A phenylalanine side chain stood out from a helix of the putative cysteine protease YraA, with tryptophans on one side and, on the other, a histidine and a loop carrying a proline and a serine. An 87-residue minibinder lay across this site with two helices. Nothing here was measured: the structures were modeled, and every statement about binding is a prediction drawn from them.

Target sequence: MSTLQSSTRLQGKKIAILATDGFEQSELLSPRDALLNAGADIDIVSVKEGEITGWDEDKWGEKVSVDKLVTNASASDYDALMLPGGLFNPDTLRQDKHAKAFIDGFFGAEKNKPVAAICHAPWLLAEINKLRDRTVTSFPSIKSDLINAGANWVDEEVSVDQGLVTSRSPADLEAFNAKFIEEILEGKHQAH

Starting binder: QSYEQALRFYRRAEAFLRRAERYLQRAEREYRRNGKRSGEEEEEEQKYLADLRWEYTQAKVMYEFQKPKYEEAKYEYRRHHHHHHHH

Co-folded model of the target and the binder:
Amino acid sequence: MSTLQSSTRLQGKKIAILATDGFEQSELLSPRDALLNAGADIDIVSVKEGEITGWDEDKWGEKVSVDKLVTNASASDYDALMLPGGLFNPDTLRQDKHAKAFIDGFFGAEKNKPVAAICHAPWLLAEINKLRDRTVTSFPSIKSDLINAGANWVDEEVSVDQGLVTSRSPADLEAFNAKFIEEILEGKHQAH
Amino acid sequence: QSYEQALRFYRRAEAFLRRAERYLQRAEREYRRNGKRSGEEEEEEQKYLADLRWEYTQAKVMYEFQKPKYEEAKYEYRRHHHHHHHH
């Protein structure tokens, strides 16, 4: 396959990245860049306007512009959702009713849109009760939280369960990005 | 950052740090309790401990970042509302 063909794989797809301050920097920027390089249109959706600031190892890192406030966003406008990790980011979002409602909109009665979640981000799916009988991975310290939410937790660099793509940490990003793009190309998946 | 927002962020950072500390201490106790391991089991446990140490370090840095912001916001709030050492 040529590089040009790879750069247009997701043309016509619109992907939401839902994040707020404290996102693990590489876990937003790497998937965003992979999706953009594949031709997707990306919105950064957040609980605040303006900019959000990433976390880079031991310090606050780069800022990214917010394209849409979550209260003005609808899952119906997007083909897929990506949820980066961090500590403050997913913990803040799982307490926000508008963020939870937005994520919930990617899960339908018969078909689900692709959703990718890395590191601590699967907390968000546990919070809205979307992990029952799903096979997932995550940052290891939240394993018990996800099992308690009904998930089948595995220790893999990437887990794919009918459009739900999960990974553990920044070291897994190559596999995470590749599998997420693959699931987006497949479209909606059977609801669980 | 409003006083209520600063307080909320401070409390969350503290909770993260305490949880990360608990998980690390528990994993360390389990490692000590289970003294016999294969090479593969030892490598797996060491990776898990390293991940928990990493999370603890992140939580600690975030806590130390939030604490002075909270103290400053608390001081400014008390100054404007005349809440001082008497309350």

Each round altered the template, meaning the best design so far.

Round 1 made Y48R and F65R in the binder's second helix, where Y48 rested on target P140 and F65 on target W60. The pair was predicted to weaken binding greatly. R48 found no lasting partner, while R65 shifted to target W55 and hydrogen-bonded to the backbone of target D58. Binder F9 gained contact with target F88, but binder R12 lost its salt bridge to target D91, and binder R19 its hydrogen bond to target S141. Flexible, charged arginines probably replaced the ring-to-ring contacts poorly.

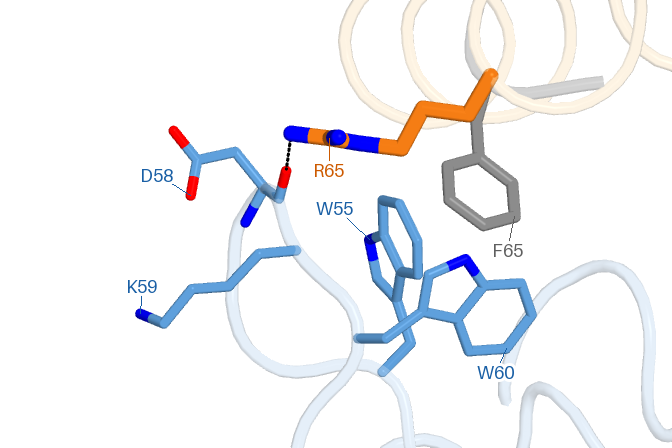
F65R beside target W55, D58 and W60, with the old side chain gray, the new one orange and target residues blue. In every panel, a dashed line is a polar contact in that particular model; some don't hold up in repeat predictions, and the text doesn't count them.

Round 2 tried A59I and M62D. A59 only grazed target L87, whereas M62 lay among target W55, L87 and F88. This variant badly underperformed in silico, and no reliable bound arrangement emerged. Burying an aspartate among nonpolar side chains is costly and was a likely cause, although the bulkier isoleucine may also have crowded the interface.

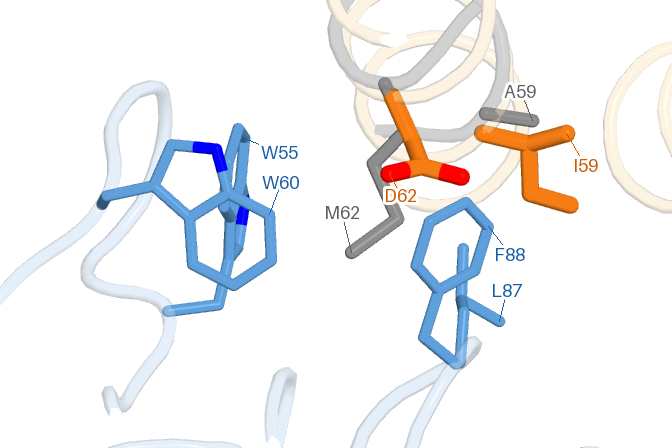
M62D and A59I, laid onto the earlier design's pose, with target W55, W60, L87 and F88.

In round 3, W54Y and F65H changed the rings touching target F139 and W60, respectively. The substitutions were predicted to be harmless, but no help. Y54 hydrogen-bonded to target E24, and H65 both leaned on W60 and hydrogen-bonded to it. Binder Q58, however, lost its bonds to target W55 and E57, so gains and losses may have canceled.

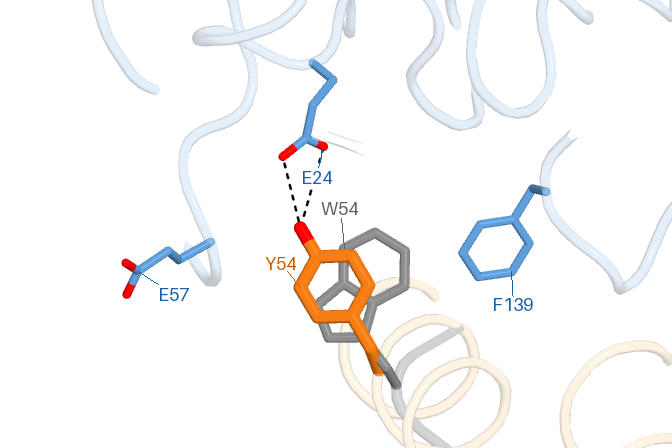
W54Y with target E24, E57 and F139.

Round 4 moved to the first helix with F9Y and R19F. F9 brushed target F88, while R19 formed a salt bridge with target D145 and a hydrogen bond to the backbone of target S141. The change was predicted to be very harmful, and the binder could not be placed with confidence. Phenylalanine can make neither of the arginine's polar interactions, which made R19F the likelier culprit.

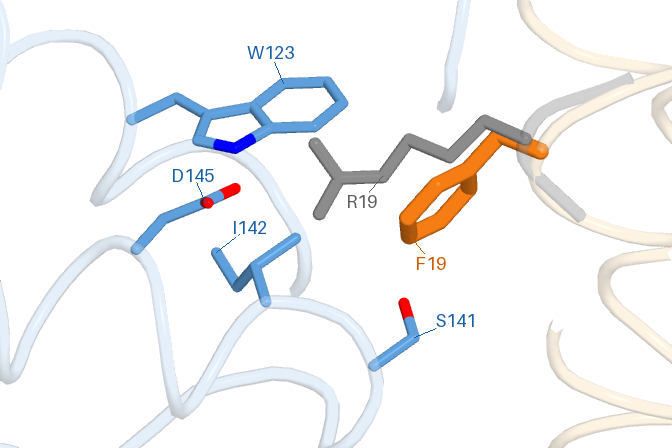
R19F with target W123, S141, I142 and D145.

Round 5 paired K47M with L52I. K47 sat near the similarly positive target R168, and L52 lay against target S141. Predicted binding weakened. M47 held no contact and I52 scarcely reached S141. Isoleucine branches closer to the backbone than leucine, and the poorer fit may have outweighed any relief from repulsion.

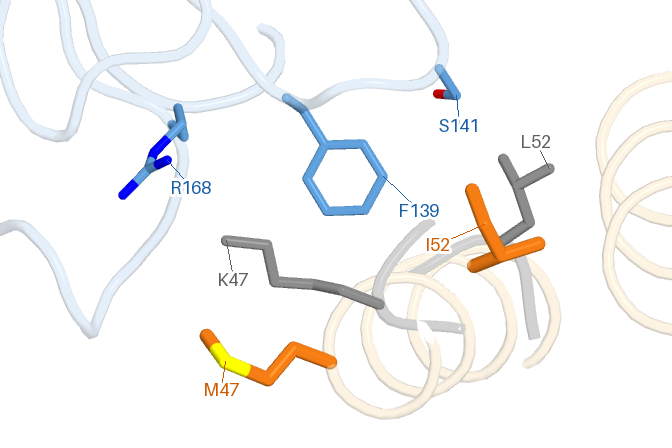
L52I and K47M with target F139, S141 and R168.

Round 6 combined K47E, again near target R168, with D51G, where the aspartate lay over target F139 and P140. The variant underperformed the template in silico. E47 formed no steady salt bridge, and G51 kept only a faint touch on F139. Glycine removes side-chain surface and tends to destabilize helices, either of which could explain the loss.

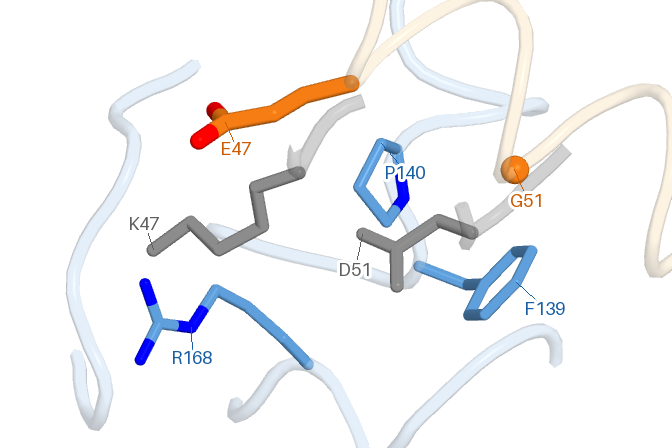
D51G and K47E with target F139, P140 and R168.

Round 7 introduced F16V and E55T. F16 nestled among target L87, F88, D91 and W123, while E55 hydrogen-bonded to target H120 and S141 and touched target F139. A large loss of binding was predicted, with no dependable placement of the binder. Both replacements were shorter and branched near the backbone, so they may have fallen short of their partners.

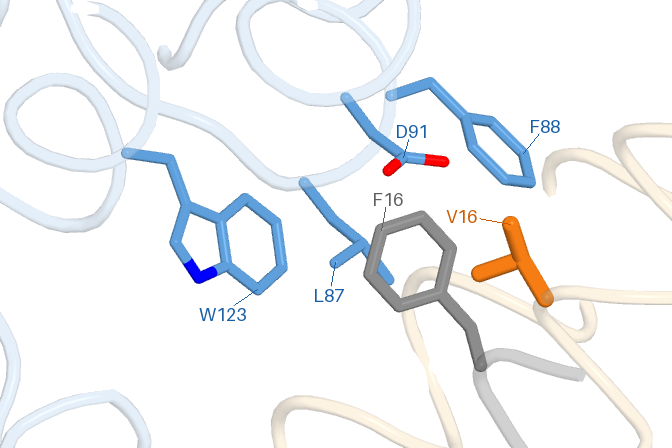
F16V with target L87, F88, D91 and W123.

Round 8 revisited those two positions and their contacts with F16L and E55S. It, too, underperformed by a wide margin in silico and gave no trustworthy complex. Serine was probably too short to bridge target H120 and S141, but this round alone could not separate its effect from the leucine's.

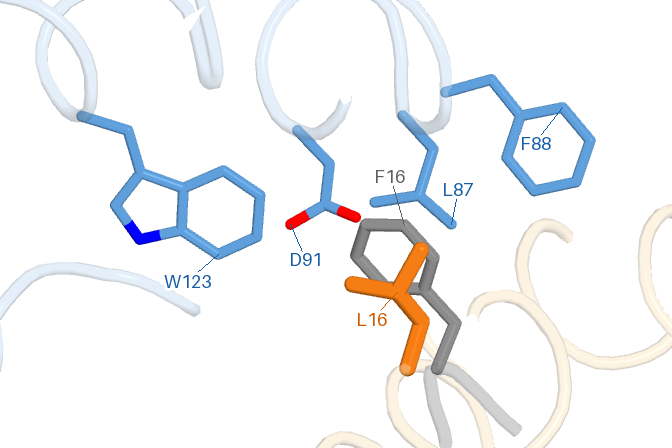
F16L with target L87, F88, D91 and W123.

Round 9 tested A13N, at an alanine touching target F88, and E55G, at the glutamate bonded to target H120 and S141. Together they were predicted to be severely harmful, again leaving the binder's position uncertain. Asparagine may have suited F88 poorly, but the loss of E55 was the common thread of rounds 7 to 9.

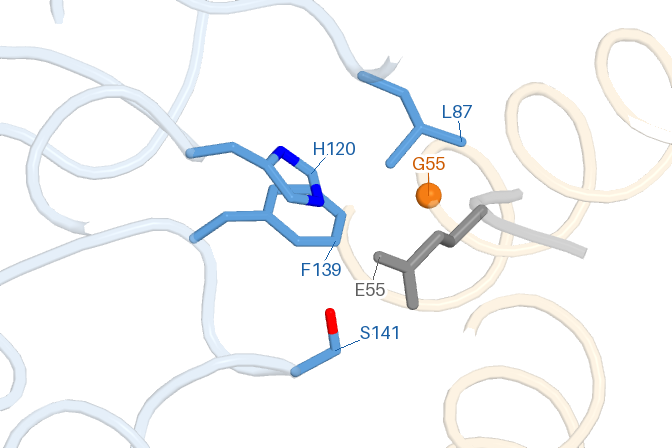
E55G with target L87, H120, F139 and S141.

Round 10 brought Y23L and K69D. Y23 leaned on target S141, and K69 had no regular partner. This design outperformed the template in silico and replaced it. L23 kept the S141 contact, D69 stayed unengaged, and binder E55 now also touched target L87. The binder may have settled slightly differently, but the contacts did not clearly explain the gain.

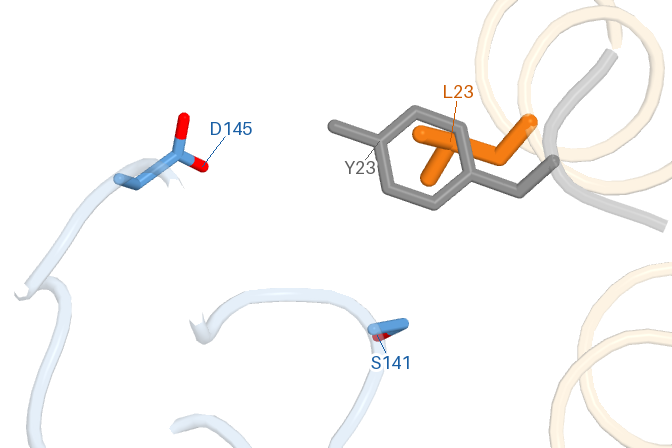
Y23L with target S141 and D145.

Round 11 made V61L and Q66I. V61 touched target W55, and Q66 now only skimmed target W60 and F88. The substitutions were predicted to strengthen binding and were carried forward. L61 reached target D58 as well as W55, and I66 settled against F88. Added nonpolar surface beside these aromatic rings plausibly accounted for the improvement.

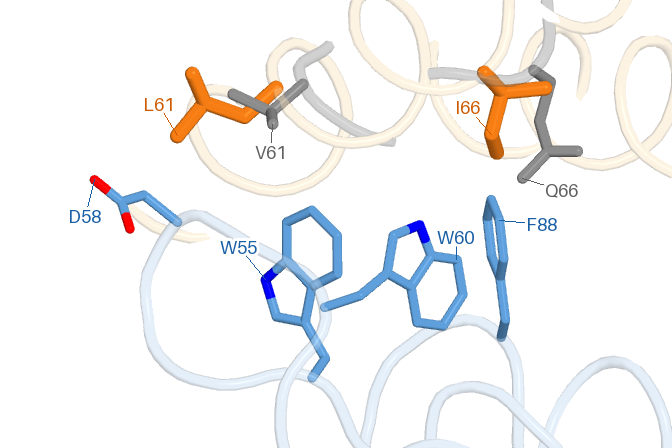
V61L and Q66I with target W55, D58, W60 and F88.

Round 12 combined F16L with M62L. In this template, F16 touched target L87, D91 and W123, and M62 touched target W55, L87 and F88. The pair was predicted to be helpful and became the new template. L16 kept the phenylalanine's partners and added F88, while L62 lay against target W60 and F88. Binder R12 bridged to target D91 and touched target Q95, although it also neared the positive target R94. The leucines may have fitted more snugly around F88. Their success pointed to E55S as the main problem in round 8, though the template had changed since.

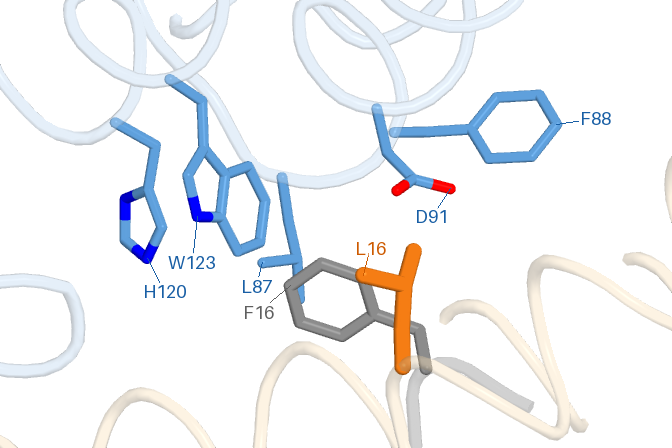
F16L with target L87, F88, D91, H120 and W123.

Round 13 tried S2T and Q5E near the binder's N-terminus, where neither residue engaged the target. Predicted binding was essentially unchanged, and the template stayed. The new side chains also made no lasting contact, presumably because they lay outside the interface.

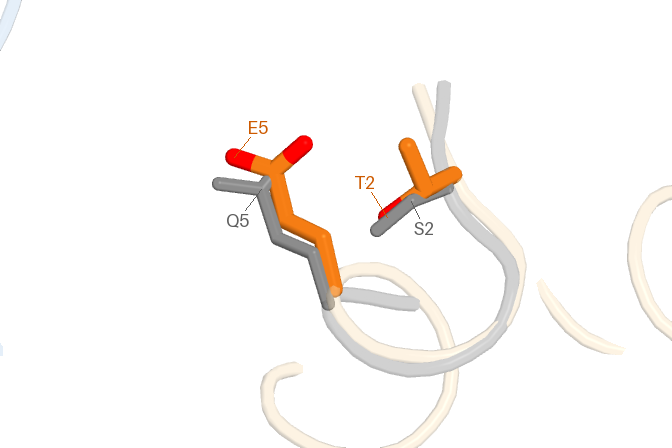
S2T and Q5E, with no target residue close enough to be drawn.

Round 14 made F9I and I66M. F9 now rested on target F88, while I66 no longer held a steady contact. The variant was neutral in silico and was not adopted. I9 preserved the F88 contact, and M66 reached target W60 and F88. These edge positions seemed to accept different nonpolar shapes without benefiting from extra contact.

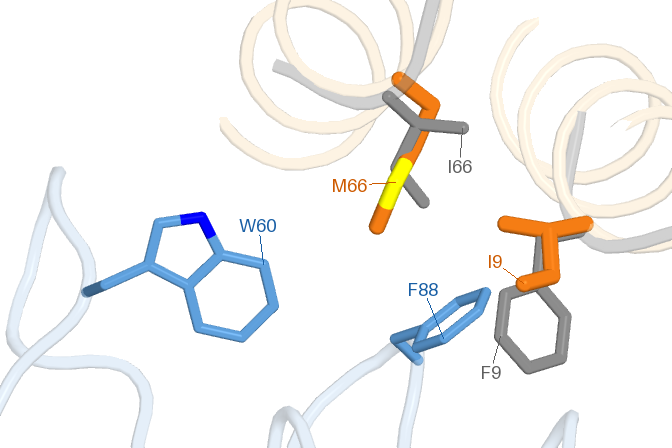
F9I and I66M with target W60 and F88.

Round 15 tested R19M and D51M. R19 touched target W123 besides bonding to target S141 and D145, and D51 covered target F139 and P140. The pair was predicted to weaken binding. M51 retained the aspartate's partners, but M19 kept only W123, and binder E55 traded its close fit against target H120 for contact with F139. As in round 4, losing the arginine's polar interactions was the likeliest explanation.

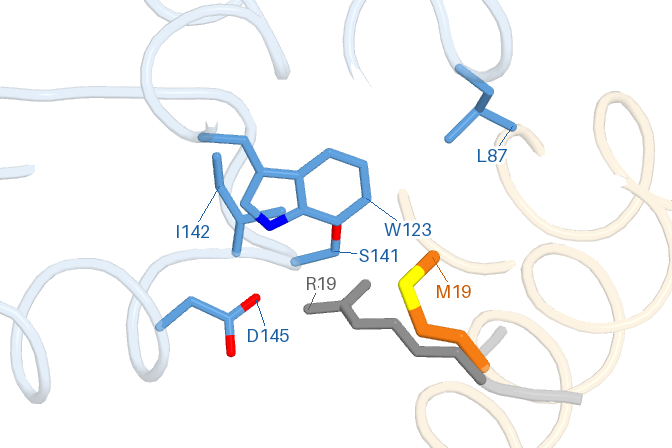
R19M with target L87, W123, S141, I142 and D145.

The best design was therefore the template from round 12, carrying F16L, Y23L, V61L, M62L, Q66I and K69D. It far outperformed the starting binder in silico, with a confidently modeled interface.

Final binder: QSYEQALRFYRRAEALLRRAERLLQRAEREYRRNGKRSGEEEEEEQKYLADLRWEYTQAKLLYEFIKPDYEEAKYEYRRHHHHHHHH

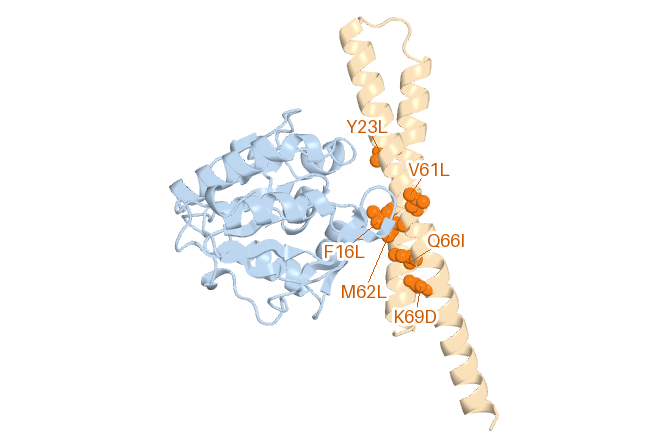
The final complex, with the target pale blue, the binder pale orange and the side chains that differ from the start as orange spheres.

Because substitutions came in pairs, preferences at single positions remained inferences. The predictions favored a nonpolar core around target L87, F88, W55 and W60, with leucines at binder positions 16, 61 and 62 and a ring at 65. They also favored keeping two long, charged binder residues: E55 for target H120 and S141, and R19 for target D145 and the S141 backbone. Along the target's F139–S141 loop, the preferred design used leucines at binder positions 23 and 52, aromatics at 48 and 54, and aspartate at 51. The changes to avoid, by these predictions, were shortening binder E55, making R19 nonpolar, burying a charge at 62, swapping the rings at 48 and 65 for arginines, and placing glycine in the contacting helix.